# Fitting a nanobody to an NfeD-like domain

The site on this target, an NfeD-like C-terminal domain-containing protein from Oscillatoriales, poses a mixed chemical problem. Its strands and loops place greasy side chains among amides, charges and exposed backbone. A binder has to cover the nonpolar parts while offering partners to the polar groups it takes away from water.

The binder is a nanobody, numbered sequentially along its chain rather than by an antibody scheme. All structures and outcomes here are computed predictions, not laboratory measurements. Each trial changes the best design so far, called the reference, and every substitution is in the binder.

Target sequence: MPQAIEFLGESGMFFSNDKPELFSEAIEGVVEETISSLQPGRVRCFGSYWPAQLYKVECQVTLIPEQTVCIVGRVGITLLVMPR

Starting nanobody: QVQLQESGGGLVQAGGSLRLSCAASGTISSNSSMGWYRQAPGKERELVASILIFDITNYADSVKGRFTISRDNAKNTVYLQMNSLKPEDTAVYYCAVNVRHGGSFSDYSLYWGQGTQVTVSS

Structure prediction before any mutation:
């Protein structure tokens, strides 16, 4: 089974699909560009950068650069993240 | 430029319901993120609910289970269904849209509506 990290590196040109794909285990990432309530940002994972947005966060959250986050899934090339 | 117009606010008794609408002028991408914020007097503006790309939704703890955000991309409109309203939900509610410019992942502009008053009487 492709690892989420390797697969995401290969899938950078895919059109988005309609539903998120959740990972069985969260992957750790590091914020590269701020992620906030309505603003997608970027996370760094194994030397690659990915667009990222909040997933099922029940309070207002801002994730700032160098903060560690949980990558819990993806939709298209966008990673779904939660605070650690 | 995008302009946002909120509607549906008003005075309602505790336990009641309201449905807010926010129509965006012009065409915005289905990849835009939209949300509702509120601000009570003397308090900071806070996120109530957001609907992100691919319809991923998020809610403040205080409204979870009572409020539902949705959108109609064909109409460039976002909705907030507010049920079981409480006096502490009294606030000016603002629509916000984060509009993507071009193909860049980080090239967004955040637009705000002028707000609509929701008043919940006991």
């Amino acid at each position: 089974m492709p690892q989420a990290i390797e697969f995401l590196g290969e899938s950078g040109m895919f059109f988005s699909n309609d539903k998120p794909e959740l990972f069985s285990e969260a992957i750790e990432g590091v914020v590269e560009e701020t992620i906030s309530s309505l603003q997608p940002g970027r996370v760094r994972c194994f030397g690659s950068y990915w667009p990222a947005q909040l997933y099922k966060v029940e309070c207002q959250v801002t994730l700032i650069p160098e903060q560690t986050v949980c990558i819990v899934g993806r939709v298209g090339i966008t990673l779904l993240v939660m605070p650690r | 430029q995008v302009q946002l117009q909120e509607s549906g606010g008003g005075l309602v008794q505790a336990g009641g319901s309201l449905r807010l609408s926010c129509a965006a002028s012009g065409t915005i991408s289905s990849n835009s993120s939209m949300g509702w914020y509120r601000q009570a007097p003397g308090k900071e503006r806070e996120l109530v609910a957001s609907i992100l790309i691919f319809d991923i939704t998020n809610y403040a703890d205080s409204v979870k289970g009572r409020f539902t955000i949705s959108r109609d991309n064909a109409k460039n409109t976002v909705y907030l269904q507010m049920n079981s309203l409480k006096p502490e939900d009294t606030a000016v509610y603002y629509c916000a849209v984060n509009v993507r410019h071009g193909g860049s992942f980080s090239d967004y502009s955040l637009y705000w509506g002028q707000g609509t008053q929701v008043t919940v009487s006991s």

## Trial 1: N98S

N98S, in CDR3, ranks better than the starting design. The asparagine lies against target L38 and hydrogen-bonds to its backbone and to target Q39. Serine keeps both interactions with L38 but gives up the bond to Q39. Losing a bond does not explain a gain, though the smaller polar side chain may fit more easily. This variant becomes the reference.

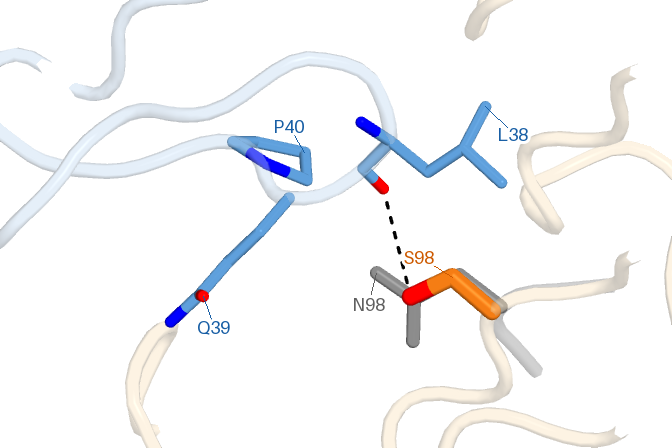
N98S near target L38, Q39 and P40, with the old side chain gray, the new one orange and target residues blue. In every panel, a dashed line is a polar contact in that particular model; only those that persist from model to model count as bonds in the text.

## Trial 2: A96G

With A96G, the modelled interaction gets weaker. This CDR3 position only grazes target L38 as either alanine or glycine, so the contacts offer little explanation. Glycine may loosen the base of the loop. The alanine stays.

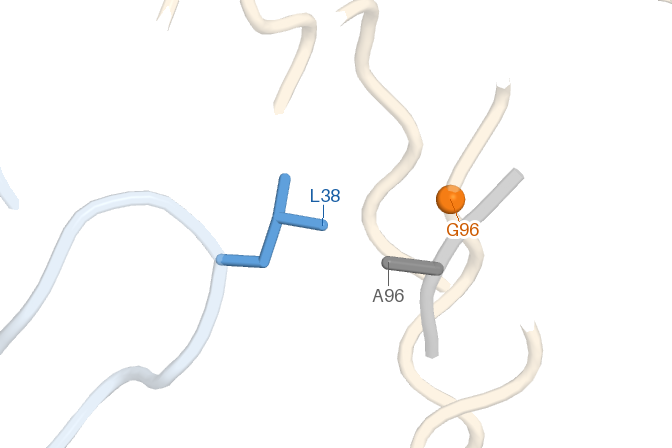
A96G beside target L38.

## Trial 3: F54I+A96L+S104T

F54I+A96L+S104T is expected to hurt badly, and the complex can no longer be placed reliably. In the reference, F54 of CDR2 rests against target D18 and V75, while in CDR3 A96 is marginal and S104 has no consistent partner. Losing the flat ring or adding bulk at 96 could be responsible, but the trial cannot separate them. None is kept.

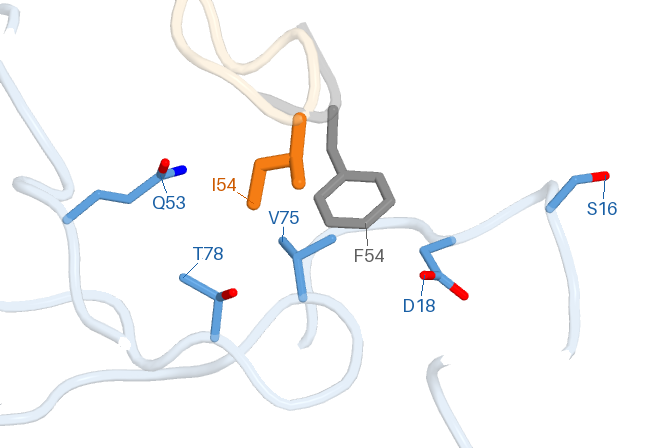
F54I with target D18, Q53 and V75.

## Trial 4: S33A+S98R+S106G

S33A+S98R+S106G ranks far worse and is dropped, with no dependable binding geometry. The binder's S33, in CDR1, and S98 both touch target L38, whereas S106 in CDR3 only brushes target E33 and Q39. A long, charged arginine may be hard to fit beside the leucine, although it is not tested alone.

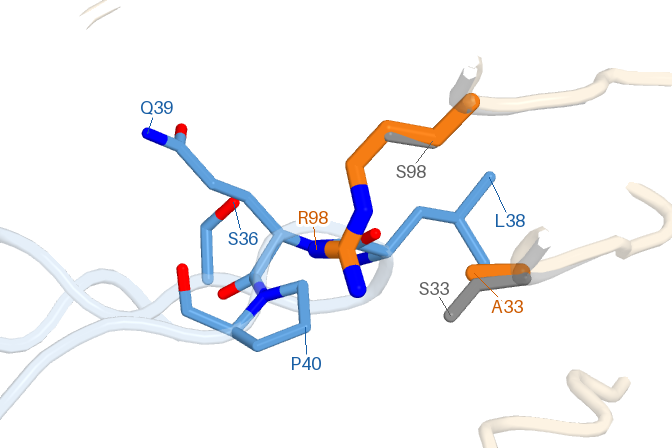
S98R and S33A, overlaid on the reference pose, near target L38, Q39 and P40.

## Trial 5: F54A+Y59E+Y108L

The combination F54A+Y59E+Y108L ranks worse. Alanine at 54 still reaches target V75 but loses D18. Leucine at 108, in CDR3, touches target P40 but gives up the tyrosine's packing and hydrogen bond with Q39. Glutamate at 59, in CDR2, puts a negative charge near target E58, though it hardly makes contact. Any of these could contribute, and the reference stands.

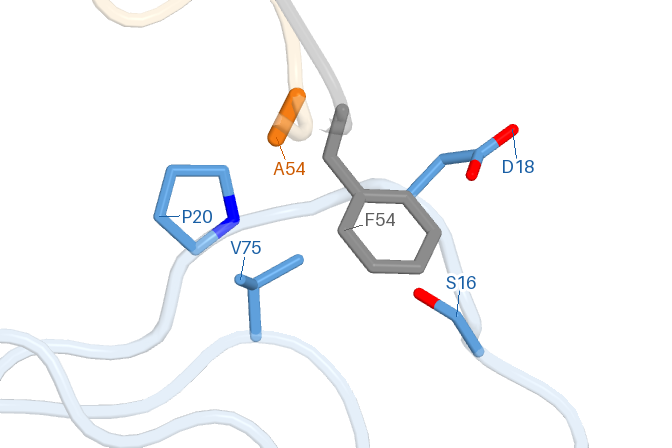
F54A with target D18, P20 and V75.

## Trial 6: F54L

F54L alone makes the modelled interaction much weaker, leaving the binder's placement uncertain. Leucine preserves greasiness, so the surface at target D18 and V75 seems to care about shape as well. Since the alanine-containing variant fared less badly, a branched side chain may fit awkwardly where a flat ring lies comfortably. Phenylalanine is retained.

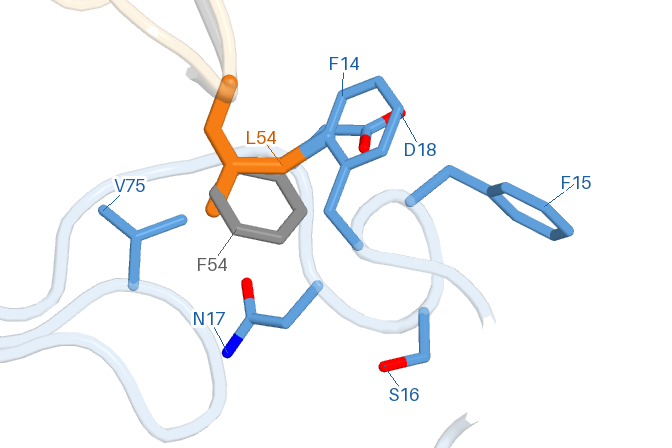
F54L near target S16, D18 and V75.

## Trial 7: L52Y

L52Y is expected to hurt, and it yields no trustworthy pose. In CDR2, L52 sits against both target L38 and Q53. Tyrosine is longer, more rigid and polar at its tip, and probably cannot occupy the same space. The reference keeps leucine.

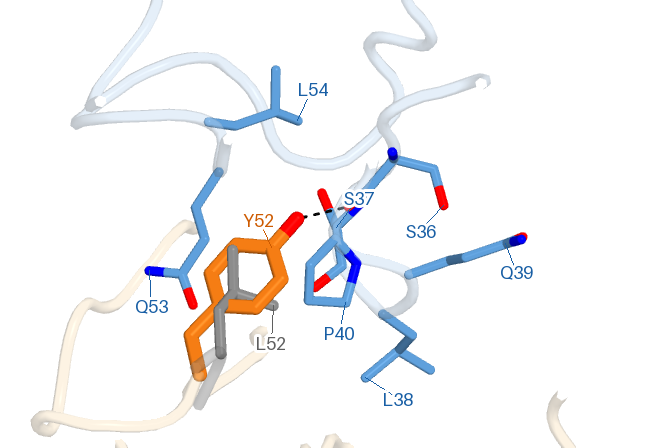
L52Y among target L38, Q53 and L54.

## Trial 8: L52F+N58P+Y59F

For L52F+N58P+Y59F the ranking is far worse, and the docking is unresolved. A ring again replaces the leucine beside target L38. Proline also removes the CDR2 amide that hydrogen-bonds to the backbone of target K56 and V57, and it constrains the binder's own backbone. Either change could be costly, while Y59 has little contact to lose. All are discarded.

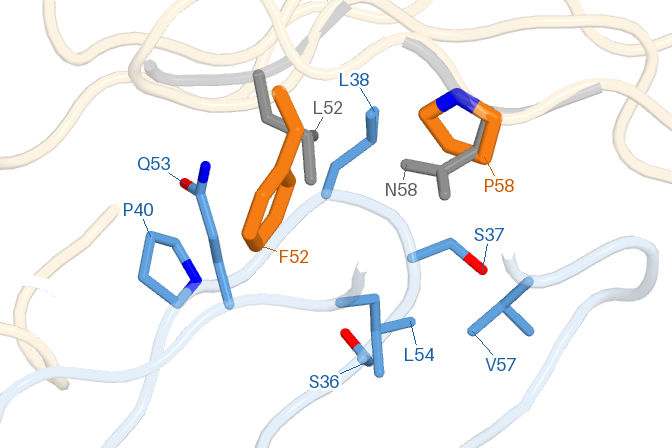
L52F and N58P, overlaid on the reference pose, with target L38, Q53, L54 and V57.

## Trial 9: I56A

I56A ranks far worse, with no credible placement on the target. The CDR2 isoleucine covers target P20 and Y55, whose rings offer nonpolar surface. Alanine is presumably too short to reach them. As a lone substitution, this is good evidence that the position matters, and isoleucine remains.

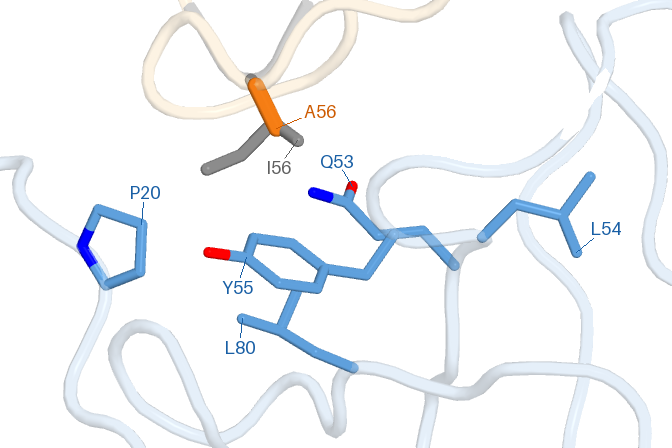
I56A beside target P20 and Y55.

## Trial 10: I53T+F54Y+S109T

With I53T+F54Y+S109T, the modelled interaction gets stronger. Threonine at 53, in CDR2, keeps the backbone hydrogen bond with target Q53 and adds another through its side chain. Tyrosine at 54 preserves the ring against target D18 and V75 and extends to G76. Position 109, in CDR3, has no regular partner before or after.

Elsewhere, the binder's S33 takes over from S98 in bonding to the backbone of target L38, while S98 bonds to target Q39 and S104 to target E33. Adding hydroxyls while preserving shape plausibly suits this partly polar surface, but the credit is shared. All three substitutions enter the reference.

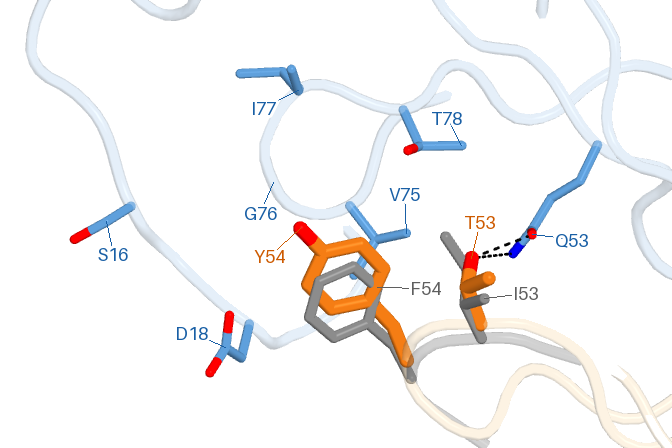
F54Y and I53T with target D18, Q53, V75 and G76.

## Trial 11: S50T+N58S+L110I

S50T+N58S+L110I ranks about the same. Threonine at 50, in CDR2, makes fuller contact with target L38, while isoleucine at 110, in CDR3, largely withdraws from it. Serine at 58 preserves the hydrogen bonds to the backbone of target K56 and V57. Gains and losses may cancel, and the reference is unchanged.

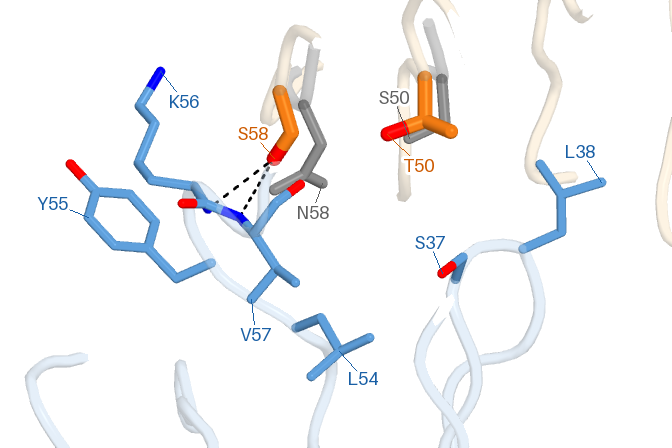
N58S and S50T with target L38, K56 and V57.

## Trial 12: N58S+Y108K+L110I

N58S+Y108K+L110I is expected to hurt greatly, and no reliable complex emerges. Two of these substitutions were just tolerated, but now S50T is absent and the tyrosine against target Q39 becomes lysine. Either difference, or the combination, could matter. The set is not adopted.

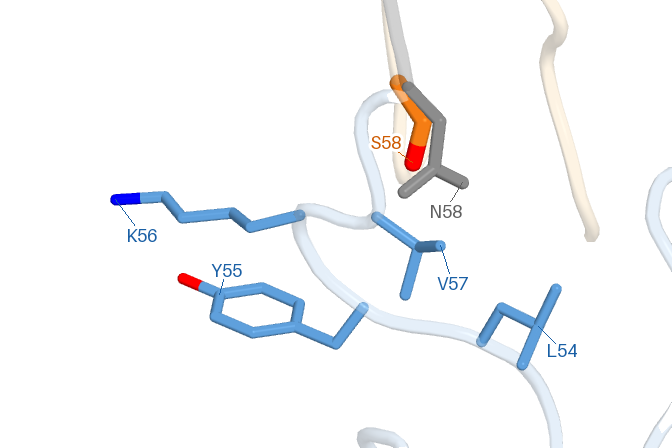
N58S, overlaid on the reference pose, near target Y55, K56 and V57.

## Trial 13: Y54R

Y54R ranks far worse, and its pose is in doubt. Arginine could in principle pair with target D18, but the tyrosine also covers target V75 and G76. A flexible, charged chain appears to be a poor replacement for that ring, so tyrosine stays.

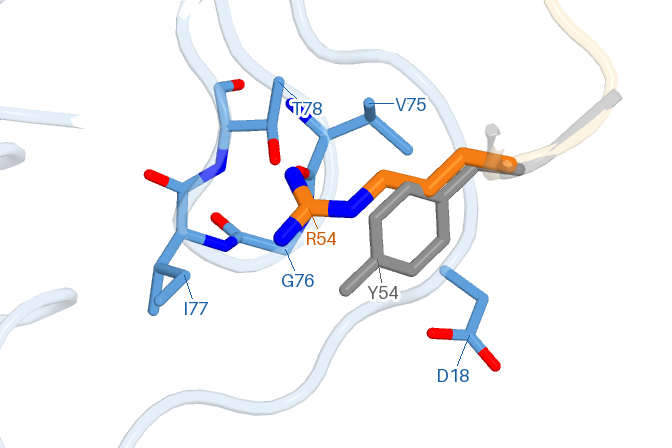
Y54R, overlaid on the reference pose, with target D18, V75 and G76.

## Trial 14: N58S+Y59F+Y108K

The modelled interaction gets much weaker with N58S+Y59F+Y108K, which has no well-defined placement. The set alters the bonding partner of the backbone at target K56 and V57, a peripheral tyrosine, and the ring against target Q39. It shares N58S and Y108K with trial 12, but neither is isolated. The reference holds.

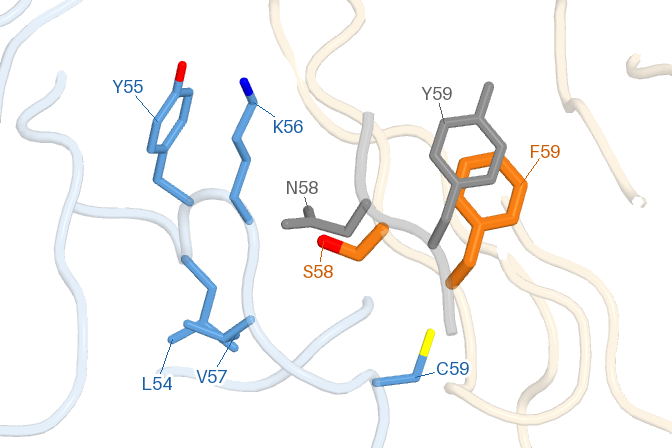
N58S and Y59F near target K56, V57 and C59.

## Trial 15: L52I+S98D+Y108K

L52I+S98D+Y108K also ranks far worse and lacks a convincing pose. Isoleucine moves the branch point of the side chain that meets target L38 and Q53. Aspartate brings a charge beside L38, where serine bonds to target Q39. With 108 changing too, the cause stays open, and nothing is carried forward.

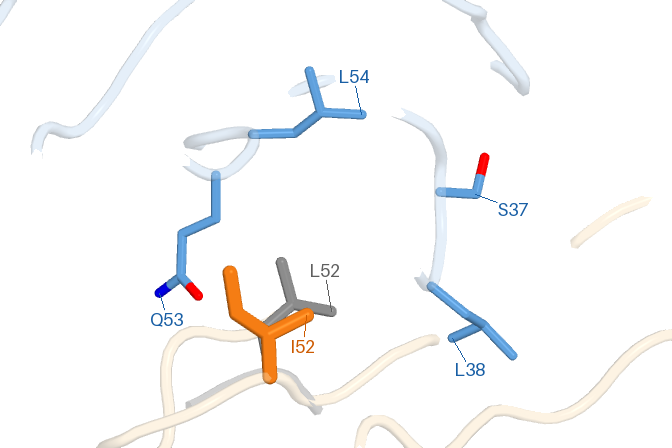
L52I, overlaid on the reference pose, with target L38, Q53 and L54.

## Trial 16: S50T+S106G+Y108K

S50T+S106G+Y108K is expected to help. Lysine at 108 maintains contact with target Q39, reaches E33, and hydrogen-bonds to the backbone of target T34 and P40. Its amino group is a natural donor for backbone carbonyls. Threonine at 50 again closes on target L38, although the binder's framework Y37 loses contact there. Position 106 still only skims target E33, but glycine may let CDR3 adjust.

Y108K appeared in three much poorer variants, which shows how risky it is to judge a substitution by its companions. This set becomes the reference.

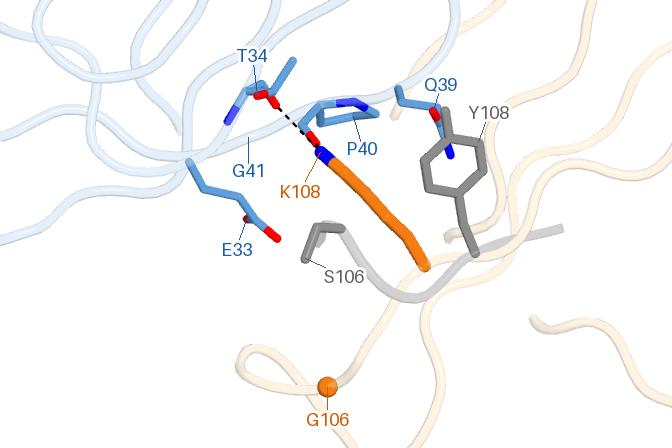
Y108K and S106G with target E33, T34, Q39 and P40.

## Trial 17: T53I+F105P+K108Y

T53I+F105P+K108Y ranks far worse, though a pose survives. Isoleucine at 53 trades the side-chain hydrogen bond with target Q53 for nonpolar contact. Tyrosine at 108 touches target Q39 and P40 but lacks the lysine's bonds to the backbone. Proline at 105, in CDR3, touches target E33 instead of R42 and may stiffen the loop. The lost polar contacts are a plausible cause, but so is the proline. The reference is retained.

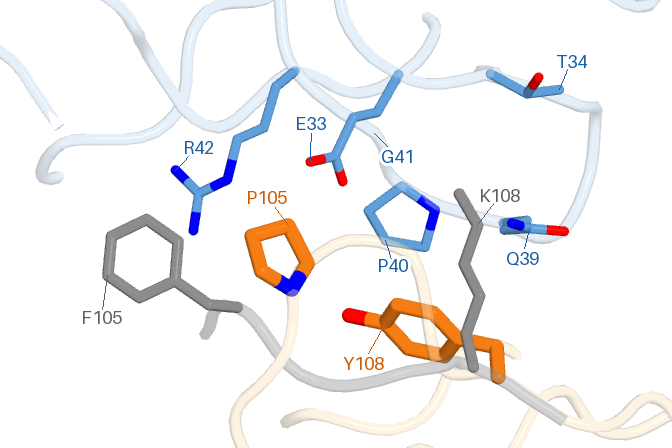
K108Y and F105P with target E33, Q39, P40 and R42.

## Trial 18: Y59F

Y59F leaves the modelled interaction essentially unchanged. Either ring only skirts target V57 and E58, so the hydroxyl seems to contribute little. The reference keeps tyrosine.

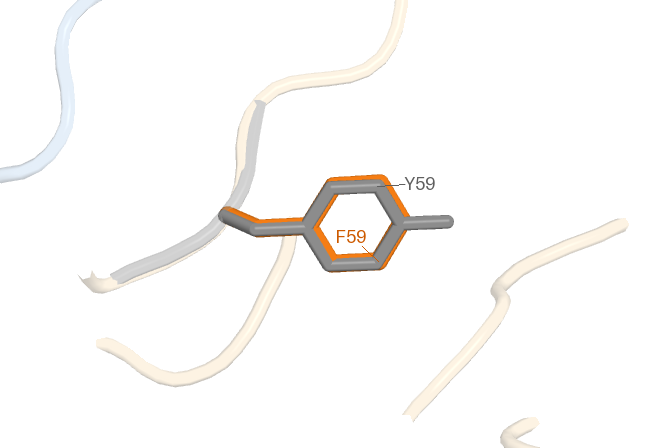
Y59F, with no target residue close enough to draw.

## The resulting design

The best design is that of trial 16, carrying S50T+I53T+F54Y+N98S+S106G+Y108K+S109T. It ranks far better than the start, and its interface is predicted with confidence.

Final nanobody: QVQLQESGGGLVQAGGSLRLSCAASGTISSNSSMGWYRQAPGKERELVATILTYDITNYADSVKGRFTISRDNAKNTVYLQMNSLKPEDTAVYYCAVSVRHGGSFGDKTLYWGQGTQVTVSS

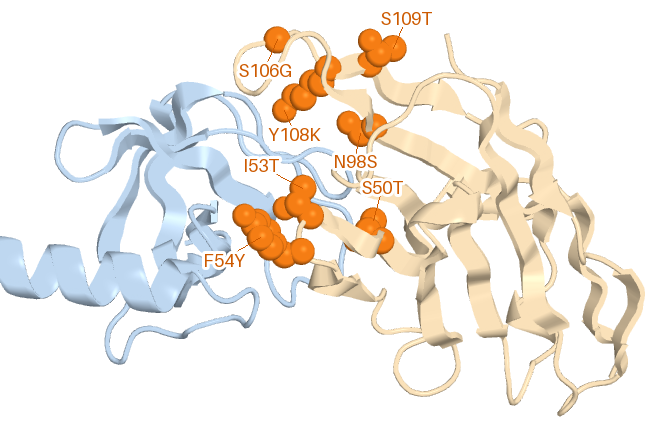
The whole final complex, with the target pale blue, the binder pale orange and side chains that differ from the start as orange spheres.

## What this target wants from a binder

The predictions favor a closely fitted nonpolar center. Target L38 is surrounded by the binder's S33, T50, L52 and L110, and leucine is preferred at 52. Binder position 56 needs hydrophobic reach toward target P20 and Y55. Position 54 does best with an aromatic ring over target D18 and V75. Single substitutions support these preferences at 52, 54 and 56.

Around that center, the predictions favor well-placed hydrogen bonds. Serine at 98, which meets target Q39, helps on its own. Threonine at 53 for target Q53 and lysine at 108 for the backbone of target T34 and P40 are supported only in combinations. Asparagine at 58 bonds to the backbone of target L54, K56 and V57, and serine can stand in for it in one setting.

Other contacts are present but not tested alone. The binder's R100 and framework K64 form salt bridges with target E33 and E58, respectively, and its S104 and F105 meet target R42. Its framework L47 and D61 hydrogen-bond to the backbone region around the target's Q60 and E58, respectively.

The changes predicted to be worth avoiding are a ring at 52, leucine or arginine at 54, alanine at 56 and glycine at 96. Charges at 98 and prolines at 58 or 105 are also suspect, though they appear only alongside other substitutions.